The target was the flagellar secretion chaperone FliS.

Target sequence: MNQQAQDTYLRMQINTAAAWELTALLYNGCIKFMKQALVAIENKNFEMKNYNIKRATDIINELSFTLDRNYEISNDLSSLYEYILTTLFEANIKNNSNKLNECIELITDLRDTWTKSMKQYHATAKVQS

Starting nanobody, numbered sequentially along the chain: QVQLVESGGGLVQAGGSLRLSCAASGFPFDFYAMAWFRRAPGKEREFVAAIAGIGGSTYYTDSVKGRFTISRDHAKNTVSLQMNSLRPEDTAVYYCARLKGLFVSPGLVDPAYWGQGTRVTVSA

The predicted pose of the binder on its target:
């Protein structure tokens, strides 16, 4: 089967393999900070909750800022990041563990999808080059 | 450009089974939510089933729960609808759709792109 279905954005990421790996590392860091914030809420350590949510927020803002908005998937990723930012803000204000867990699940699922798709495109591009 | 091509429709007796397939191309399949809708004669399109791109959660309209199964094959870029225990009321043109977002919220299924449809007829 031909590769006609491949998205141009994903092919660009394959050609800059370090960039997609950096994105995966940022997702992992974001997840780590959100999980630390969850523990901080449970321990009623609101200073550490604020710190960890801010660090997670900074990562999401960086991911959003680096998107190449010429691609449909980048616009859809931007919308998802905005949802996560809004949900993180709400979780922070209300000390809402359920909302924070929602963010953790979304970013975890996104990281897994990103890694799977980028490894597939990377393997395909290497064979074709 | 997004292309969705359904296949697998046909005539089947009540109580029988049928498997629909949707071949998807022109977009990053792994990231996008997909759905099946159907349009019975003289009626509007109605939601049947959805599968999220991110996370893989599935959702069904009440009338098909337990009888229909939506699934996706990431290697083949296909979405399937296994339809068991078919009833005459399931007679419709079935449409594959790509949804607008990367995830599916229960109660909000918003199609962006449609396939051509495949006809399913369930005889008594």

All structures and all effects of substitutions were inferred from computed models of the complex, not measured.

The first candidate was F31H, in CDR1. The binder's Phe31 lay against Ile73, Leu110, Thr113, Trp114 and Ser117 of FliS. Predicted binding was greatly reduced relative to the starting design, and the substitution was dropped. The variant could not be placed reliably on the target. Histidine is smaller and more polar than phenylalanine, so it was probably a poor match for this largely hydrophobic patch.

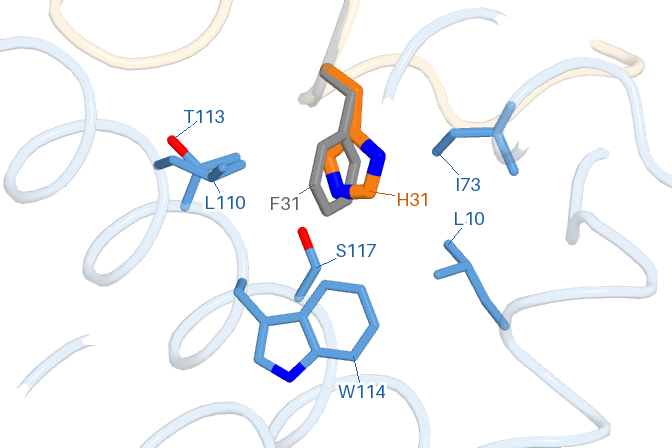
F31H laid onto the earlier pose, with the old side chain in gray, the new one in orange and target residues, including Ile73, Leu110 and Trp114, in blue. Only one of the repeated predictions is pictured each time, with dashes for its possible hydrogen bonds; a bond that most other predictions lack is treated as absent in the text.

Y113F removed the hydroxyl from the binder's Tyr113, a CDR3 residue that only grazed the target's Glu72. Predicted binding was essentially unchanged, and the starting design was retained. Phenylalanine made the same marginal contact, which suggested that the hydroxyl contributed little in this design.

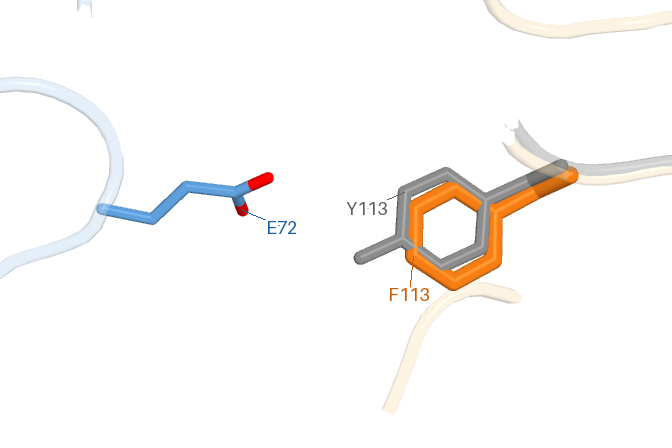
Y113F beside the target's Glu72.

G55R put a long, positively charged side chain into CDR2, where Gly55 had been in faint contact with Asp109 of FliS. Predicted affinity fell, so glycine stayed. A salt bridge with the aspartate might have seemed plausible, but no dependable binding arrangement emerged. The loop may have needed either the small size of glycine or its backbone freedom.

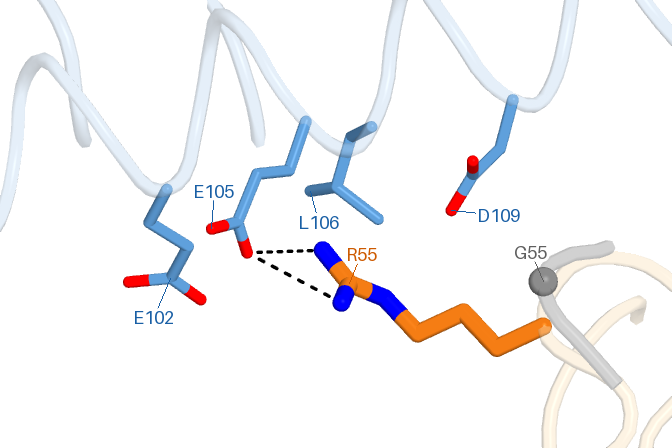
G55R with Glu102, Glu105, Leu106 and Asp109 of the target.

G55K replaced the same glycine, at the edge of the target's Asp109, with lysine. This candidate was expected to be a weaker binder than the starting design and was set aside. Its placement was also uncertain. With both basic residues, the cost of losing glycine apparently outweighed any attraction to the acidic surface nearby.

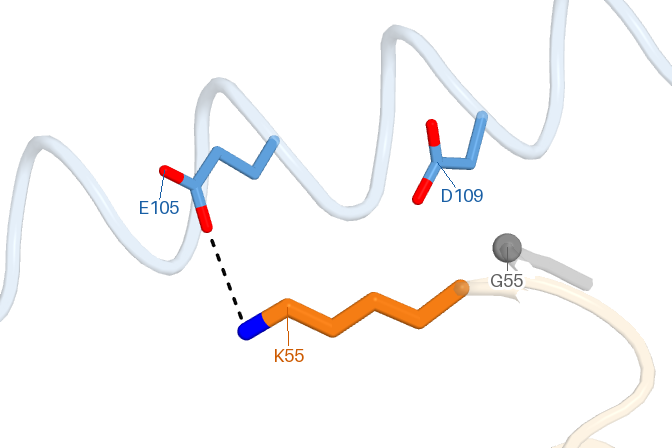
G55K with the target's Glu105 and Asp109.

I54L changed the neighbouring CDR2 residue, Ile54, which rested on Asp109 and Leu110 of FliS. The substitution was predicted to impair binding severely and was not kept. There was no trustworthy model from which to read new contacts. Leucine matches isoleucine in size and is similarly hydrophobic, but it branches one carbon farther from the backbone, so the position seemed to depend on shape.

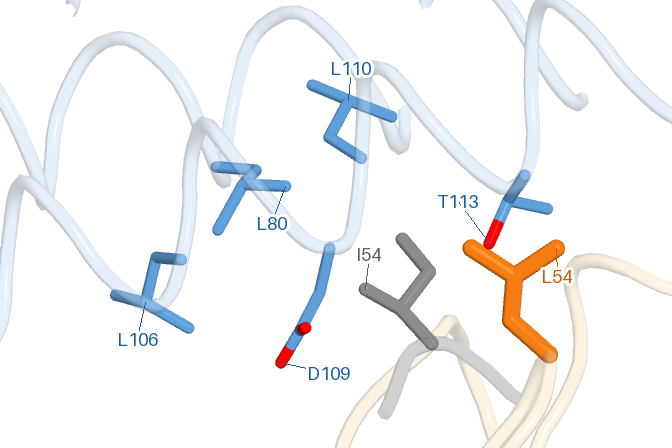
I54L superimposed on the earlier pose, with target residues including Asp109, Leu110 and Thr113.

Y32F took the hydroxyl off Tyr32 in CDR1. This tyrosine sat against the target's Ile73 and Asp76 and formed a hydrogen bond to Asp76. Predicted affinity fell sharply, and tyrosine was retained. Although the ring was preserved, the variant had no well-defined position on FliS. Loss of the hydrogen bond to the aspartate was the likeliest cause.

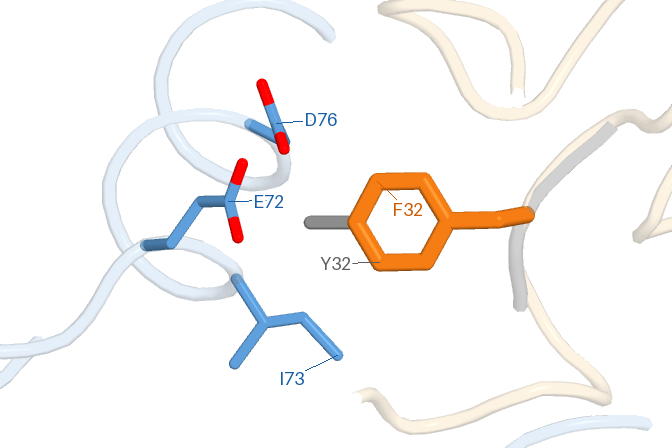
Y32F laid onto the earlier pose beside the target's Glu72, Ile73 and Asp76.

I54E introduced an acid in CDR2, in place of the isoleucine that contacted Asp109 and Leu110 of FliS. A much weaker binder was expected, and the starting design remained the best design so far. The complex could not be modelled with confidence. As with leucine, the fit of isoleucine was presumably lost, and glutamate may also have been repelled by the target's Asp109.

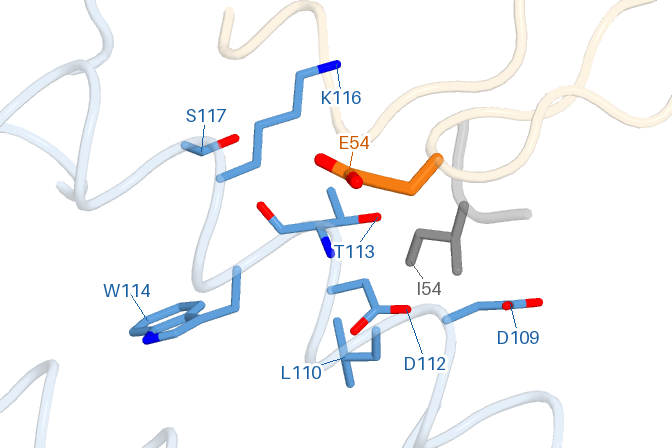
I54E overlaid on the earlier pose, with target residues including Asp109, Leu110, Asp112 and Thr113.

F103I exchanged an aromatic side chain for an aliphatic one in CDR3, where Phe103 leaned on the target's Leu80. Predicted binding was improved, and this candidate became the best design so far. Ile103 contacted the same leucine, so the contacts alone did not explain the gain. A smaller hydrophobic side chain may simply have sat more comfortably against the helix.

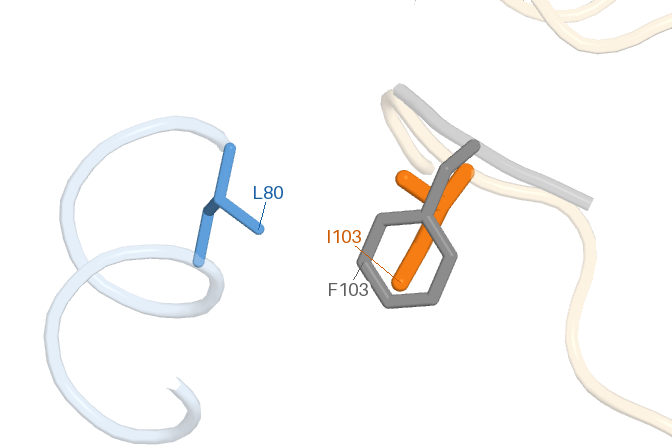
F103I next to Leu80 of the target.

Y113F was then tried on the design carrying F103I, in which the binder's Tyr113 still only brushed Glu72 of FliS. Predicted affinity stayed about level, and the substitution was not carried forward. Phe113 kept the glancing contact, while elsewhere the binder's Asp30 settled against the target's Ser117. The hydroxyl again appeared dispensable, although removing it offered no advantage.

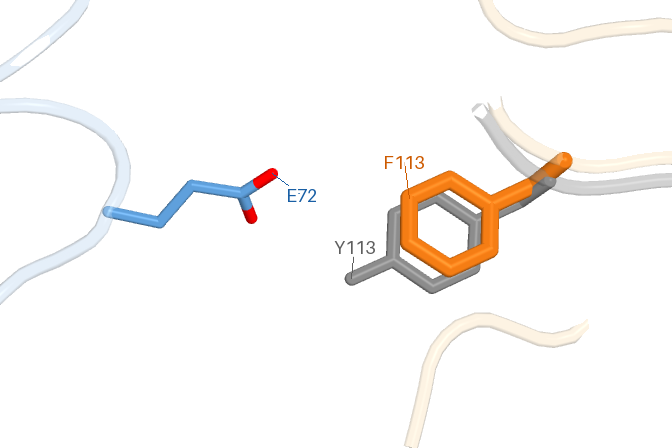
Y113F in the F103I design, with the target's Glu72.

I103L moved the branch point of the binder's Ile103, the CDR3 residue lying against Leu80 of FliS. It was predicted to strengthen binding, and leucine replaced isoleucine in the best design so far. Leu103 kept the contact with the target's Leu80 and also reached Tyr83 and Leu106. In the binder's framework, His74 gained a hydrogen bond to the target's Lys116. Leucine probably suited this hydrophobic surface better than either isoleucine or phenylalanine because its forked tip could spread across it without the bulk of a ring.

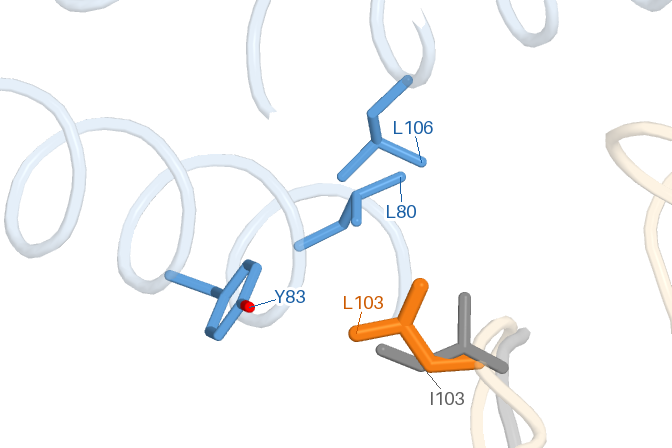
I103L with Leu80, Tyr83 and Leu106 of the target.

P28T altered CDR1 at Pro28, whose ring lay on the target's Ile73. Compared with the Leu103 design, predicted binding was greatly reduced, so proline stayed. Thr28 scarcely reached Ile73, and the hydrogen bond between the binder's His74 and the target's Lys116 disappeared. Proline likely provided both a nonpolar contact and a backbone restraint that helped position the rest of CDR1.

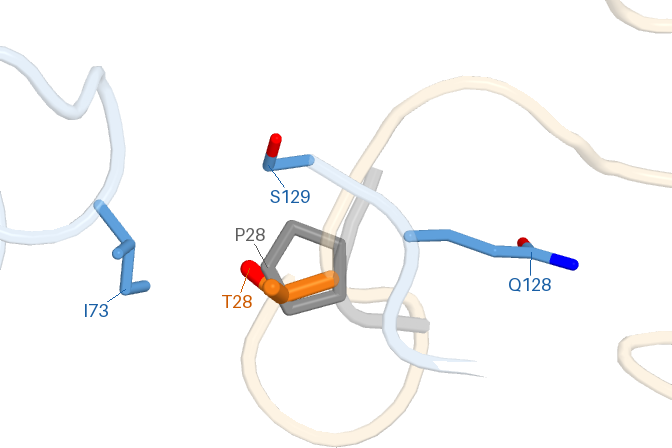
P28T with the target's Ile73, Gln128 and Ser129.

D30N neutralized Asp30 in CDR1, which touched Ser117 of FliS and was hydrogen-bonded to it. The substitution was predicted to weaken binding and was discarded. The nanobody adopted a different pose, in which Asn30 had no consistent contact with the target. An amide is a weaker hydrogen-bond acceptor than a carboxylate, so the charged group may have helped hold the original orientation.

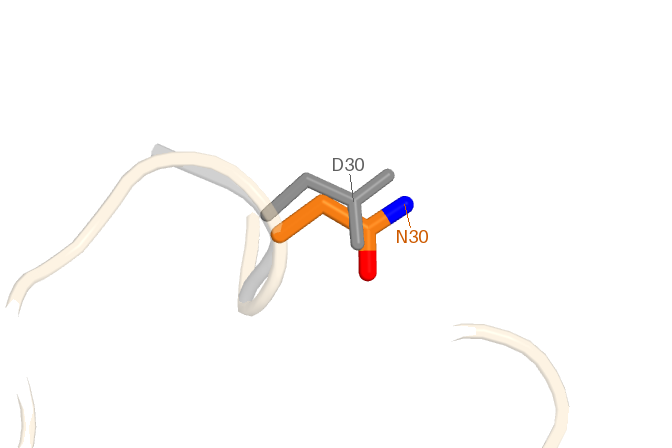
D30N with the old binder laid onto the new pose and no target residue close enough to be drawn.

G55N placed a small, neutral polar side chain at the CDR2 glycine, which now skimmed the target's Asp109 and Thr113. Predicted affinity fell steeply, leaving the best design so far as it was. Asn55 made only slight contact with Leu106 and Asp109 of FliS, and the binder's Ile54 lost its packing against the target's Asp109 and Leu110. Taken with the arginine and lysine results, this suggested that a side chain here, charged or not, disturbed the seating of CDR2.

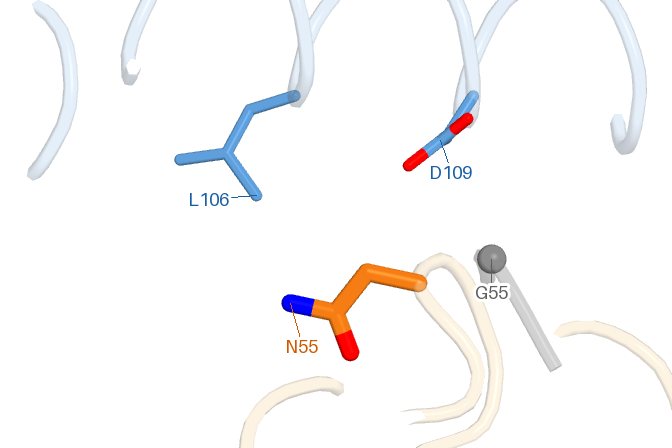
G55N beside Leu106 and Asp109 of the target.

R98N shortened and neutralized Arg98 in CDR3, which formed a salt bridge with the target's Glu72. This candidate was expected to be a far weaker binder, and arginine was kept. Asn98 found no lasting partner on FliS. The binder's Leu102 shifted its contact from the target's Ile73 to Leu80, and the binder's His74 lost both its hydrogen bond and its packing with the target's Lys116. The salt bridge therefore seemed to help align the wider interface.

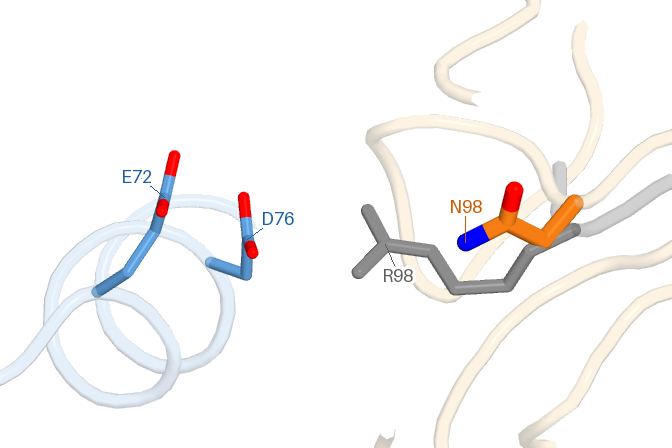
R98N with the target's Glu72 and Asp76.

L99P introduced proline in CDR3 at Leu99, which had no persistent contact with FliS. Predicted affinity rose, and the substitution joined Leu103 in the best design so far. Pro99 did not engage the target either, but the binder's Tyr113 now formed a hydrogen bond to the target's Glu72. The benefit was probably indirect, with proline restricting the loop to a shape that suited the site.

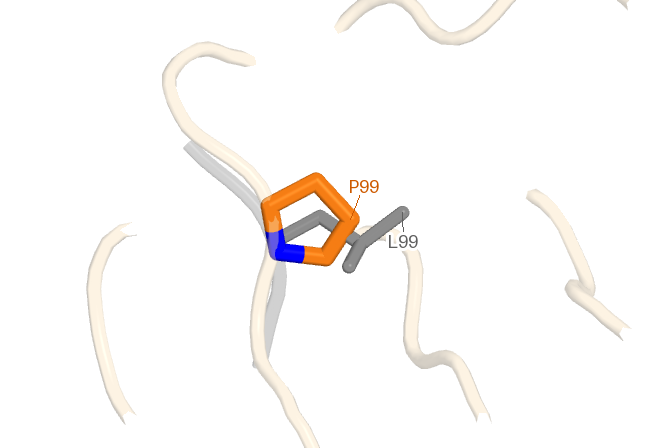
L99P, with no target residue near enough to be shown.

Y32N replaced the CDR1 tyrosine with a short amide. Tyr32 had still been resting on Ile73 and Asp76 of FliS, with a hydrogen bond to the latter. The substitution was predicted to impair binding greatly and was rejected. No reliable pose was obtained. Asparagine can donate a hydrogen bond, but it probably lacked the reach to make this one and the surface to cover the target's Ile73. Together with Y32F, this pointed to a need for a hydroxyl held at the end of a ring.

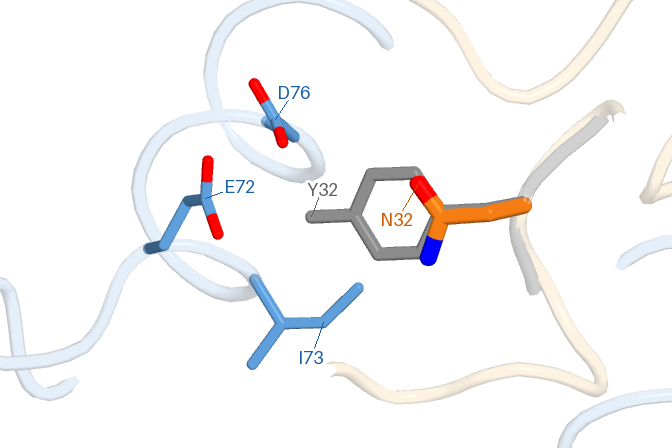
Y32N superimposed on the earlier pose, with Glu72, Ile73 and Asp76 of the target.

The best design overall was L99P+F103L, with position 103 reached by way of isoleucine. It was expected to be a much stronger binder than the starting nanobody, and its interface was modelled with confidence.

Final sequence: QVQLVESGGGLVQAGGSLRLSCAASGFPFDFYAMAWFRRAPGKEREFVAAIAGIGGSTYYTDSVKGRFTISRDHAKNTVSLQMNSLRPEDTAVYYCARPKGLLVSPGLVDPAYWGQGTRVTVSA

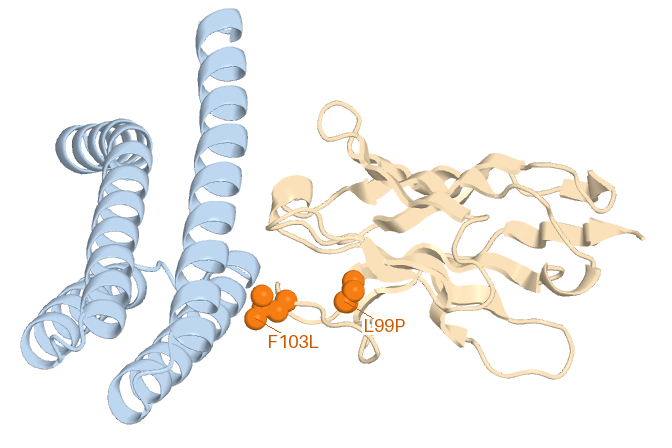
The whole final complex, with FliS in pale blue, the binder in pale orange and the side chains of L99P+F103L as orange spheres.

Overall, the predictions favored a binder that covered the hydrophobic surface of the FliS helices with closely fitting side chains. In CDR1, this meant Phe31 against the target's Ile73, Leu110, Thr113, Trp114 and Ser117, with Pro28 also meeting Ile73. CDR2 supplied Ile54 against the target's Asp109 and Leu110. In CDR3, leucine was the preferred residue of those tried at position 103, where it ended up against the target's Leu80 and Tyr83. The binder's Leu102 covered Ile73, Asp76 and Leu77 of FliS, although it was never varied.

The favored polar contacts were equally specific: the binder's Arg98 paired with the target's Glu72, Tyr32 with Asp76, and Asp30 with Ser117. Proline was preferred at binder position 99, apparently for loop shape. Position 113 tolerated phenylalanine in earlier designs, but was not retested once its tyrosine had gained a hydrogen bond.

The predictions argued against adding polarity at binder positions 28, 31 and 54, giving Gly55 a side chain, or neutralizing Asp30 or Arg98. Chemical similarity was no guarantee of safety, since even I54L and Y32F greatly reduced predicted binding. The modelled gains came from adjusting CDR3 at positions 99 and 103 while leaving CDR1, CDR2 and the salt bridge intact.